# Nanobody variants against 2-phospho-L-lactate guanylyltransferase

The target is 2-phospho-L-lactate guanylyltransferase from Actinomycetes.

Target sequence: MQGTVYTFETDSREGVVLLDDGSPVPFDAAAFDAGGMRFLRPGQRVRMTLDPAGGRVVLVTLHTLPDPLR

Starting nanobody, numbered sequentially along the chain: QVQLQESGGGLVQAGGSLRLSCTTSGFTSNNYIVSWFRQAPGEEREFVGAIFRNLDNPYYADSVKGRFTISRDNAKNTFYLQMNSLKTEDTAVYYCAAYILERGRPRDYAYWGQGTQVTVSS

The two are predicted to dock like this:
């Protein structure tokens, strides 16, 4: 799924993405770290992957980057 | 219980300005987002913009960027939508809604105001 970075806290590496319909999607440090980014800025376009079981975000990365292999 | 109440709607001529207020109560934490939506007759509800309760970081839909400003007054538990350069296309019922940030929650706004009518005449 895709959205725009709304907030990113550099210390905790947590943040919120807004989808185009205004839906907020929070992510934690593990999801951010999995994406291979150093940091995110408000306004950046990102792609997210959800845990199939629970809808929790497990990956956040730039819209154009491929998923890391698991 | 969490409550949101919009006010400040009315009739205004195109090119004019209007400020809406969203007064909040009943939240048990400051970790929530307030967003503005609007809905015109026969249309789907449209996202207008958002702001955190605990961070001054407003965000706007492209359709309103540069014309609308979102702010808040923490002492009054009130969020504002300042609408400038109004167009007839801005005519709608405007809602504020809140999303409480909790781990594992669905991506749904849990609490909604009743709406306030904004009518922009030419």
């Amino acid at each position: 799924m895709q959205g725009t970075v709304y907030t990113f806290e550099t210390d905790s590496r947590e943040g919120v993405v807004l989808l185009d319909d205004g839906s907020p999607v929070p992510f934690d440090a593990a999801a951010f770290d999995a994406g291979g980014m150093r940091f995110l800025r408000p306004g950046q376009r990102v792609r997210m992957t959800l845990d199939p079981a629970g809808g929790r975000v497990v990956l956040v990365t730039l819209h154009t980057l491929p998923d890391p292999l698991r | 219980q969490v409550q949101l109440q919009e006010s400040g709607g009315g009739l205004v001529q195109a090119g004019g300005s209007l400020r809406l207020s969203c007064t909040t109560s009943g939240f048990t934490s400051n970790n929530y987002i307030v967003s503005w939506f609007r809905q015109a007759p026969g249309e789907e509800r449209e996202f207008v913009g958002a702001i955190f309760r605990n961070l001054d970081n407003p965000y706007y839909a492209d359709s309103v960027k540069g014309r609308f400003t979102i702010s808040r007054d923490n002492a009054k538990n009130t969020f504002y939508l300042q609408m400038n350069s109004l167009k007839t296309e801005d005519t709608a019922v405007y809602y504020c809604a809140a999303y409480i940030l909790e781990r594992g929650r669905p991506r749904d706004y849990a609490y909604w105001g009743q709406g306030t009518q904004v009518t922009v005449s030419s």

All structures and effects on binding described here are computed predictions, not measurements.

## CDR contacts around target Y6 and P24

The N57V/L101F mutant has weaker predicted binding than the starting design, which serves as the reference. In the reference, binder N57 in CDR2 lies against target Y6 and hydrogen-bonds to it, partly through the backbone, while binder L101 in CDR3 rests on target V16 and P26. Valine lacks asparagine's polar amide, and phenylalanine needs more room than leucine. Either could matter, but the mutant cannot be placed reliably on the target, so its contacts are unknown.

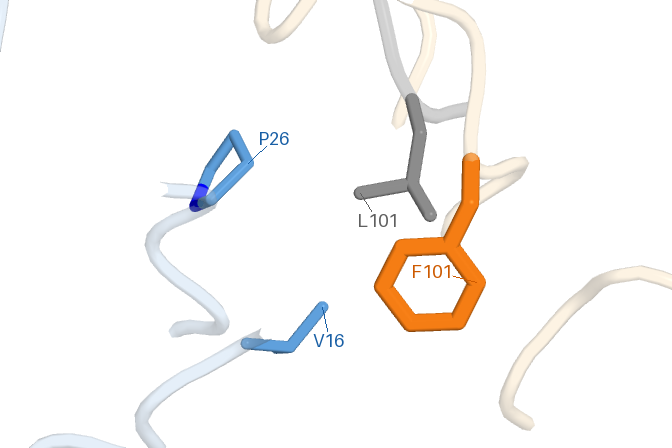
Binder change L101F, with the old side chain in gray, the new one in orange, and target V16 and P26 in blue. These views use one predicted model apiece and draw its polar contacts as dashes; the description keeps to bonds found in a majority of the models.

With I33E/L55Y, predicted affinity is lower. Binder I33 in CDR1 sits against the rings of target Y6 and P24, whereas binder L55 in CDR2 only grazes target T7. The model gives no dependable arrangement for the mutant. Putting a carboxylate against largely nonpolar rings is a plausible cost, although the tyrosine may also contribute.

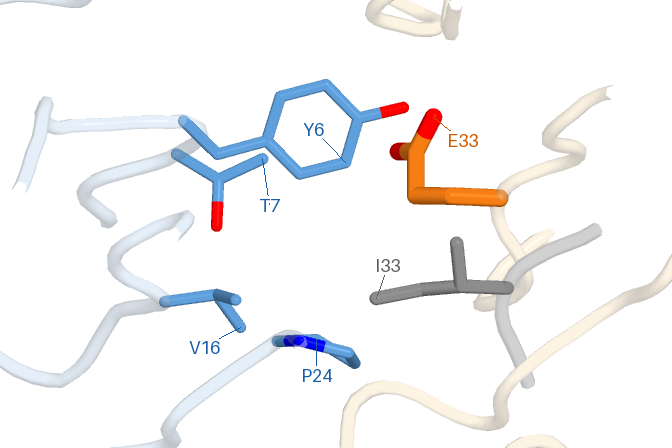
Binder change I33E beside target Y6, T7, V16 and P24.

I33V/Y109Q comes out behind in the prediction, and the starting design remains the reference. Valine keeps binder position 33 nonpolar but shortens its reach toward target Y6 and P24. Glutamine replaces binder Y109, a CDR3 residue that covers target P24 and hydrogen-bonds to the backbone of target G22. Both changes may thin the packing around that proline, though the mutant's placement is too uncertain to confirm this.

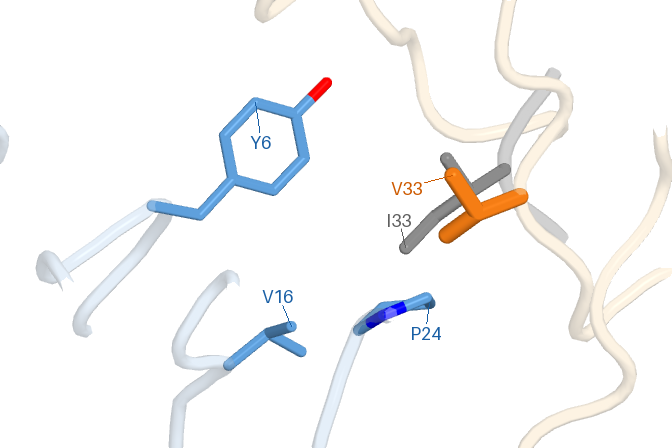
Binder change I33V with target Y6, V16 and P24.

## CDR3 near target E14, and positions facing target Y6

Predicted binding is improved with F52L/R103Y, which becomes the reference. Binder R103 has no consistent partner on the target, but tyrosine in its place lies across target E14, G15, P26, F27 and D28. In CDR2, binder L52 retains the packing and backbone hydrogen bond that phenylalanine makes with target Y6, while giving up target T7. A broad, flat ring seems well suited to covering the neighboring strands that carry target G15 and P26. The contacts point to that explanation, but the effects of the two changes are not separated.

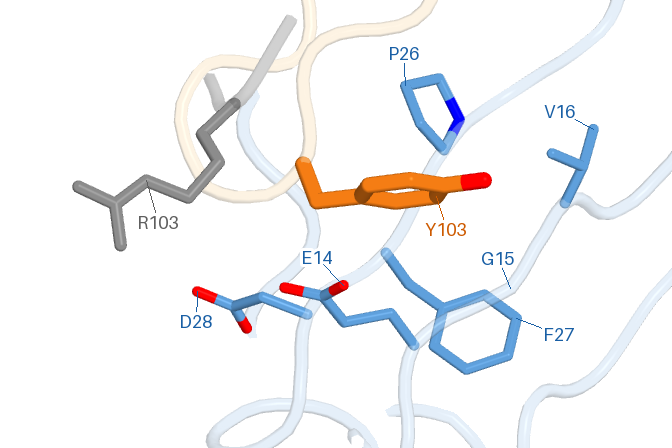
Binder change R103Y with target E14, G15, V16, P26, F27 and D28, the old binder superposed on the new pose.

The modelled interaction gets much weaker with I33E/Y103N. The mutant has no trustworthy position on the target, so only the reference contacts offer guidance. Glutamate again puts a charge where isoleucine meets target Y6 and P24, and asparagine is probably too small to cover the surface under binder Y103. Disturbing both patches at once may account for the size of the loss.

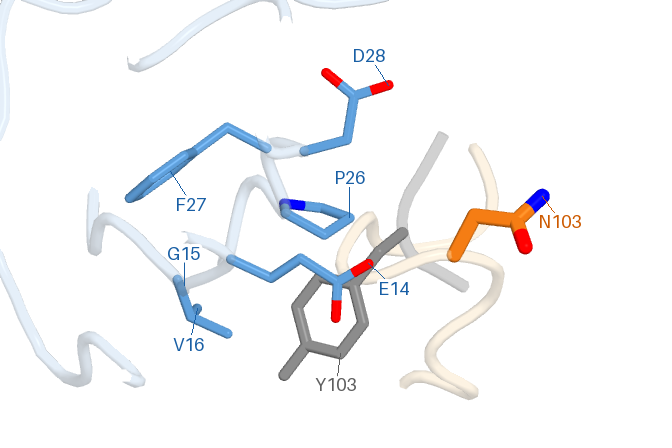
Binder change Y103N, superposed on the reference pose, with target E14, G15, V16, P26, F27 and D28.

For L52D/Y103K, predicted binding is reduced. Binder K103 forms a salt bridge with target E14 in place of the tyrosine's broad packing. Binder D52 still lies against target Y6 and keeps the backbone hydrogen bond. The nanobody also shifts: it gains contacts that include hydrogen bonds from its I51 to target Y6 and its Y109 to target G22, but its I33 leaves target P24 and its N57 loses the backbone bond to target Y6. The ion pair and other gains apparently do not make up for what is lost.

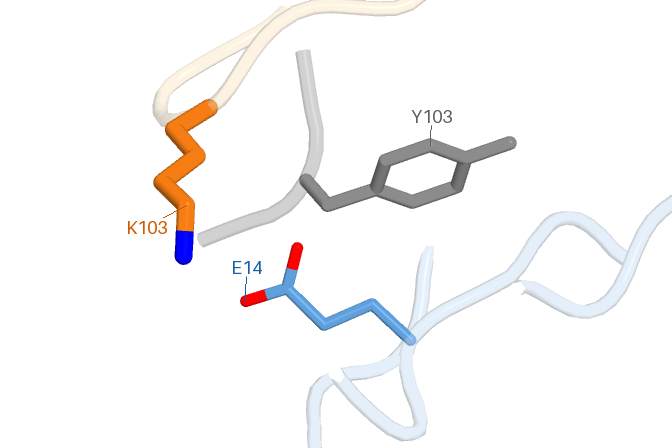
Binder change Y103K with target E14, the old binder superposed on the new pose.

I33Q/Y103R gives lower predicted affinity, leaving F52L/R103Y as the reference. Binder R103 touches target E14 and forms a salt bridge with it, but leaves the rest of the tyrosine's patch uncovered. Binder Q33 stays on target P24 and exchanges its contact with target Y6 for a hydrogen bond to the backbone of target G22. Among other adjustments, binder L52 loses its backbone bond to target Y6, and binder L101 moves from target V16 to P24. Here too, new polar contacts seem a poor trade for nonpolar packing.

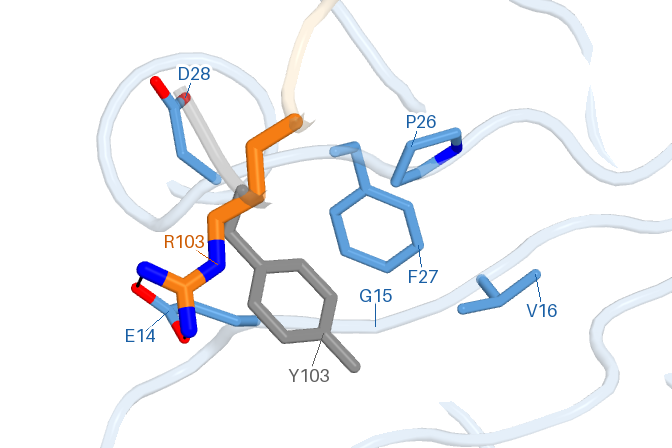
Binder change Y103R with target E14, G15, V16, P26, F27 and D28.

## CDR3 beside target V16, P24 and P26

Predicted binding is weaker for E102D/R107E. Both binder positions are peripheral: residue 102 loses a glancing contact with target P26, and residue 107 acquires one with target P24. Elsewhere, binder I51 gains a backbone hydrogen bond to target Y6 and binder L52 reaches target T7, while binder I33 and Y103 come away from target P24 and P26, respectively. The loop becomes more negative, which might be unfavorable near an acidic target surface, but the contacts give no clear explanation.

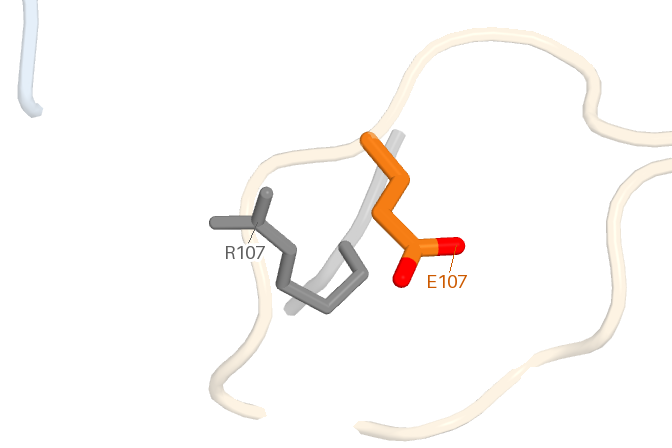
Binder change R107E, the old binder superposed on the new pose, with no target residue near enough to draw.

L101V/E102D comes out ahead in the prediction, and both changes are carried forward. Locally, little differs: binder V101 meets target V16 as leucine does, and binder D102, like glutamate, only brushes target P26. Further away, binder Y109 settles against target G22 and hydrogen-bonds to its backbone, and binder L52 reaches target T7. Binder I33 loses target P24, and binder Y103 loses target P26. The shorter side chains may let CDR3 seat differently, but neither change can be credited alone.

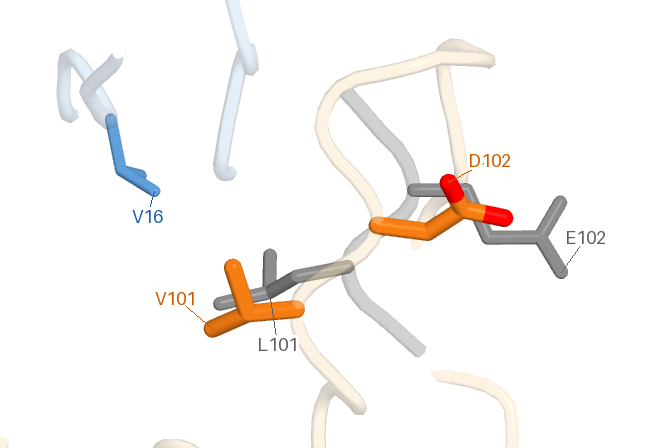
Binder changes L101V/E102D with target V16.

With L55Y/V101L, the modelled interaction gets weaker. Binder position 55 makes no lasting contact as either leucine or tyrosine, and position 101 rests on target V16 as either valine or leucine. The one evident loss is the packing of binder Y109 against target G22, so the contacts explain little of this result.

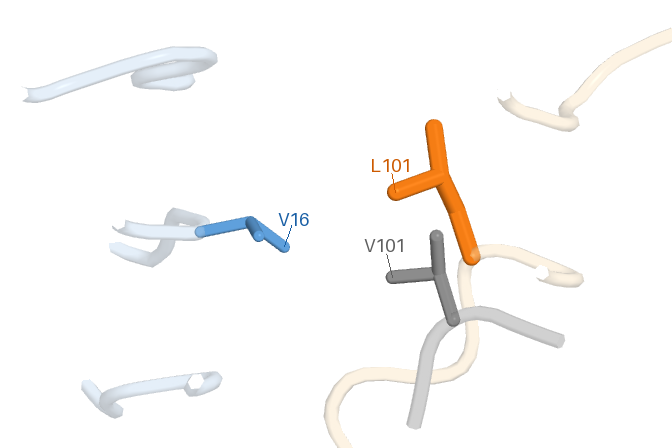
Binder change V101L with target V16.

N57L/Y109W sharply reduces predicted binding. Binder W109 still covers target G22 and P24, but lacks the tyrosine's hydrogen bond to the G22 backbone. Binder L57 keeps the backbone bond to target Y6 and reaches target P42. Binder Y103 gains contacts with target T7 and V16, while binder Y59 separates from target Y6. Extra nonpolar surface is evidently not sufficient, and the polar groups of asparagine and tyrosine may help hold the nanobody in register.

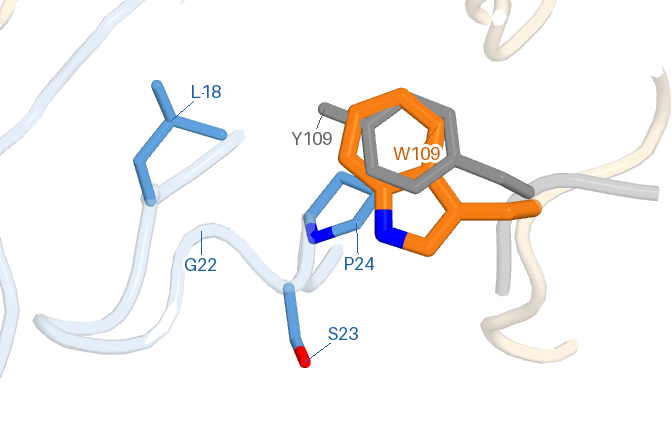
Binder change Y109W with target L18, G22, S23 and P24.

## CDR3 over target E14 and G15

Predicted affinity is far lower for D102Y/Y103W. In the current reference, binder Y103 lies on target E14 and G15. Tryptophan gives up this site and only skims target R56, while binder Y102 finds no stable partner and binder Y109 loses its packing on target G22. An aromatic ring at position 103 thus does not guarantee the contact. The larger indole may fit poorly, or its bulky new neighbor may redirect the loop.

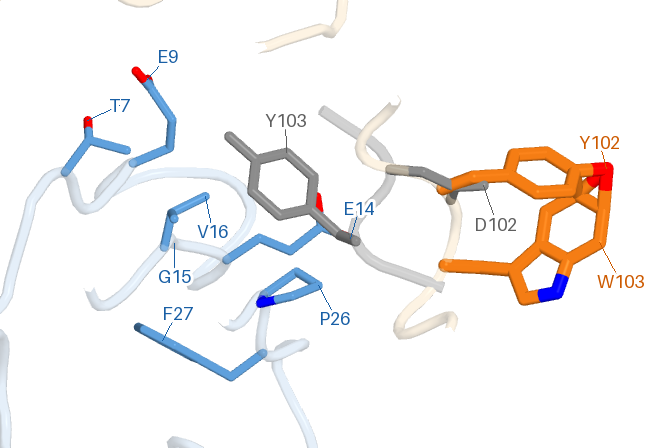
Binder changes D102Y/Y103W with target T7, E9, E14, G15, V16, P26 and F27.

D102R/Y103K falls far behind the reference in the prediction. Binder K103 lies along target E14 and forms a salt bridge with it, but does not cover target G15. Binder R102 loses even the aspartate's marginal contact with target P26. As in the earlier lysine and arginine mutants, pairing with the glutamate accompanies a loss, suggesting that shape matters more on this patch than complementary charge.

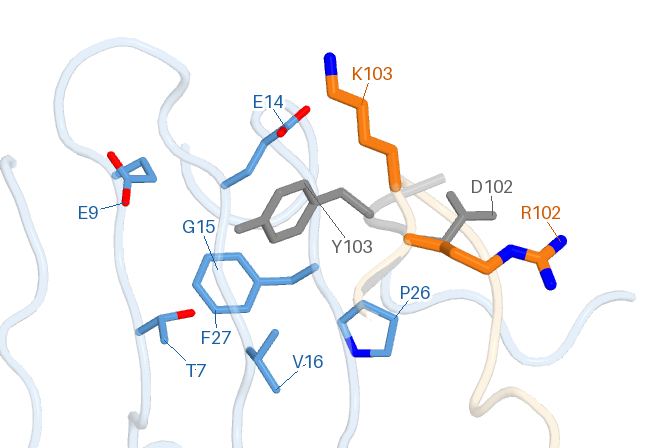
Binder changes D102R/Y103K with target T7, E9, E14, G15, V16, P26 and F27.

## CDR2 along the target Y6 strand

The I51W/N57V mutant shows much weaker predicted binding. In the reference, binder I51 is at the fringe of target Y6, and binder N57 makes a backbone hydrogen bond to it. No reliable pose emerges for the mutant. A bulky tryptophan or a β-branched valine could distort the part of CDR2 that meets this strand, but that remains an inference.

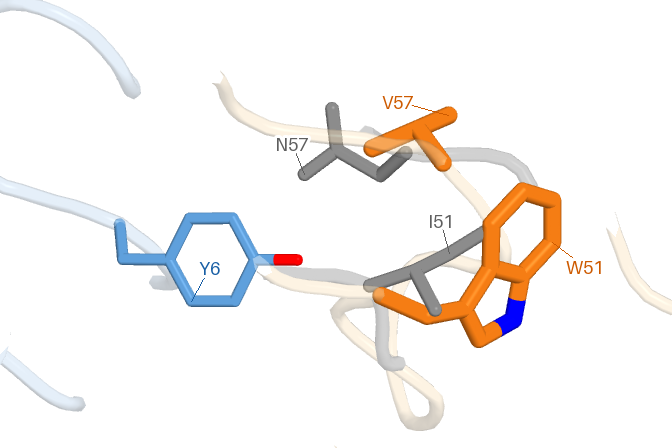
Binder changes I51W/N57V, superposed on the reference pose, with target Y6.

With Y59W/Y99L, predicted binding is greatly reduced, and the reference stays as it is. Binder Y59 spans target T4, Y6 and L18, and binder Y99 in CDR3 leans on target P24. The model cannot settle where the mutant sits. Tryptophan may be too large for the first site, while leucine gives up the aromatic face that often pairs well with proline.

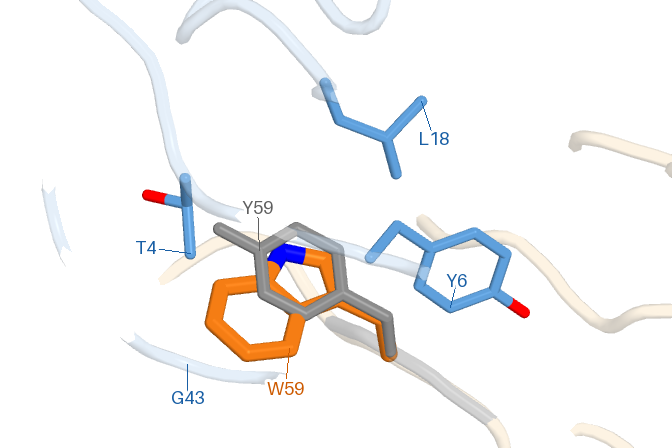
Binder change Y59W, superposed on the reference pose, with target T4, Y6, L18 and G43.

## CDR3 opposite target P24 and P26

The modelled interaction gets stronger with V101L/R107P, and both changes are kept. Binder R107 only just reaches target P24 and P26, whereas proline sits against both. Binder residue 101 moves from target V16 to P24 as the nanobody repositions. Binder I33 regains target P24 and binder Y103 extends onto target V16 and P26, while binder Y109 loses its contacts with target G22 and P24. Proline may supply a compact nonpolar surface and stiffen the loop. V101L also appears in a mutant that falls behind, which hints at a role for the proline without isolating it.

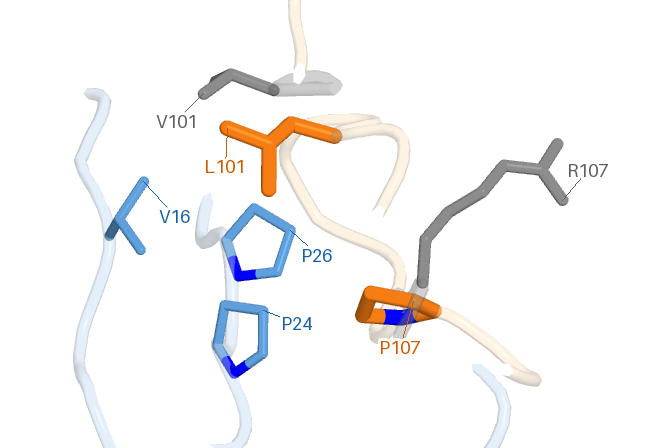
Binder changes V101L/R107P with target V16, P24 and P26.

## The interface as a whole

The best design overall carries F52L/E102D/R103Y/R107P, with position 101 back at its original leucine. Its predicted binding is far stronger than that of the starting design, and its interface is modelled with confidence.

Final sequence: QVQLQESGGGLVQAGGSLRLSCTTSGFTSNNYIVSWFRQAPGEEREFVGAILRNLDNPYYADSVKGRFTISRDNAKNTFYLQMNSLKTEDTAVYYCAAYILDYGRPPDYAYWGQGTQVTVSS

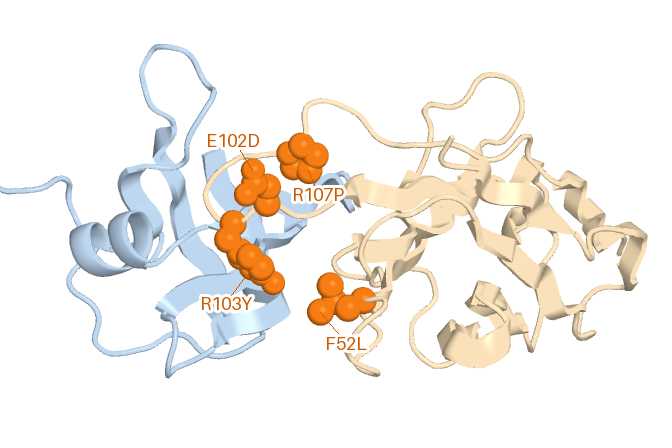
The final complex, with the target in pale blue, the binder in pale orange, and side chains that differ from the start as orange spheres.

The predictions favor a binder that surrounds target Y6 with close packing and backbone hydrogen bonds. Binder L52 and N57 provide those bonds, binder Y59 covers target Y6 and L18, and the nonpolar binder I33 bridges target Y6 and P24. Nearby, the nanobody's framework residue F47 lays its ring against target D21 and G22.

In CDR3, they favor uncharged side chains of suitable shape. Binder Y99, L101 and P107 gather around target P24, with the proline also reaching target P26. Leucine or valine can serve at position 101, depending on the accompanying changes. Tyrosine at binder position 103 covers target E14, G15, V16, P26 and F27. Binder G104 adds backbone hydrogen bonds with target P26 and V57, and binder P106 rests on target L50 and V57. Binder R105 remains close to the like-charged target R56, a possible liability that no mutant tests.

Because the changes come in pairs, individual preferences are tentative. The predictions disfavor mutants with a polar or shorter side chain at binder position 33, an aliphatic one at 57 or 99, or tryptophan at 51, 59, 103 or 109. They also consistently prefer designs with tyrosine at 103 to those that exchange its packing for a salt bridge with target E14.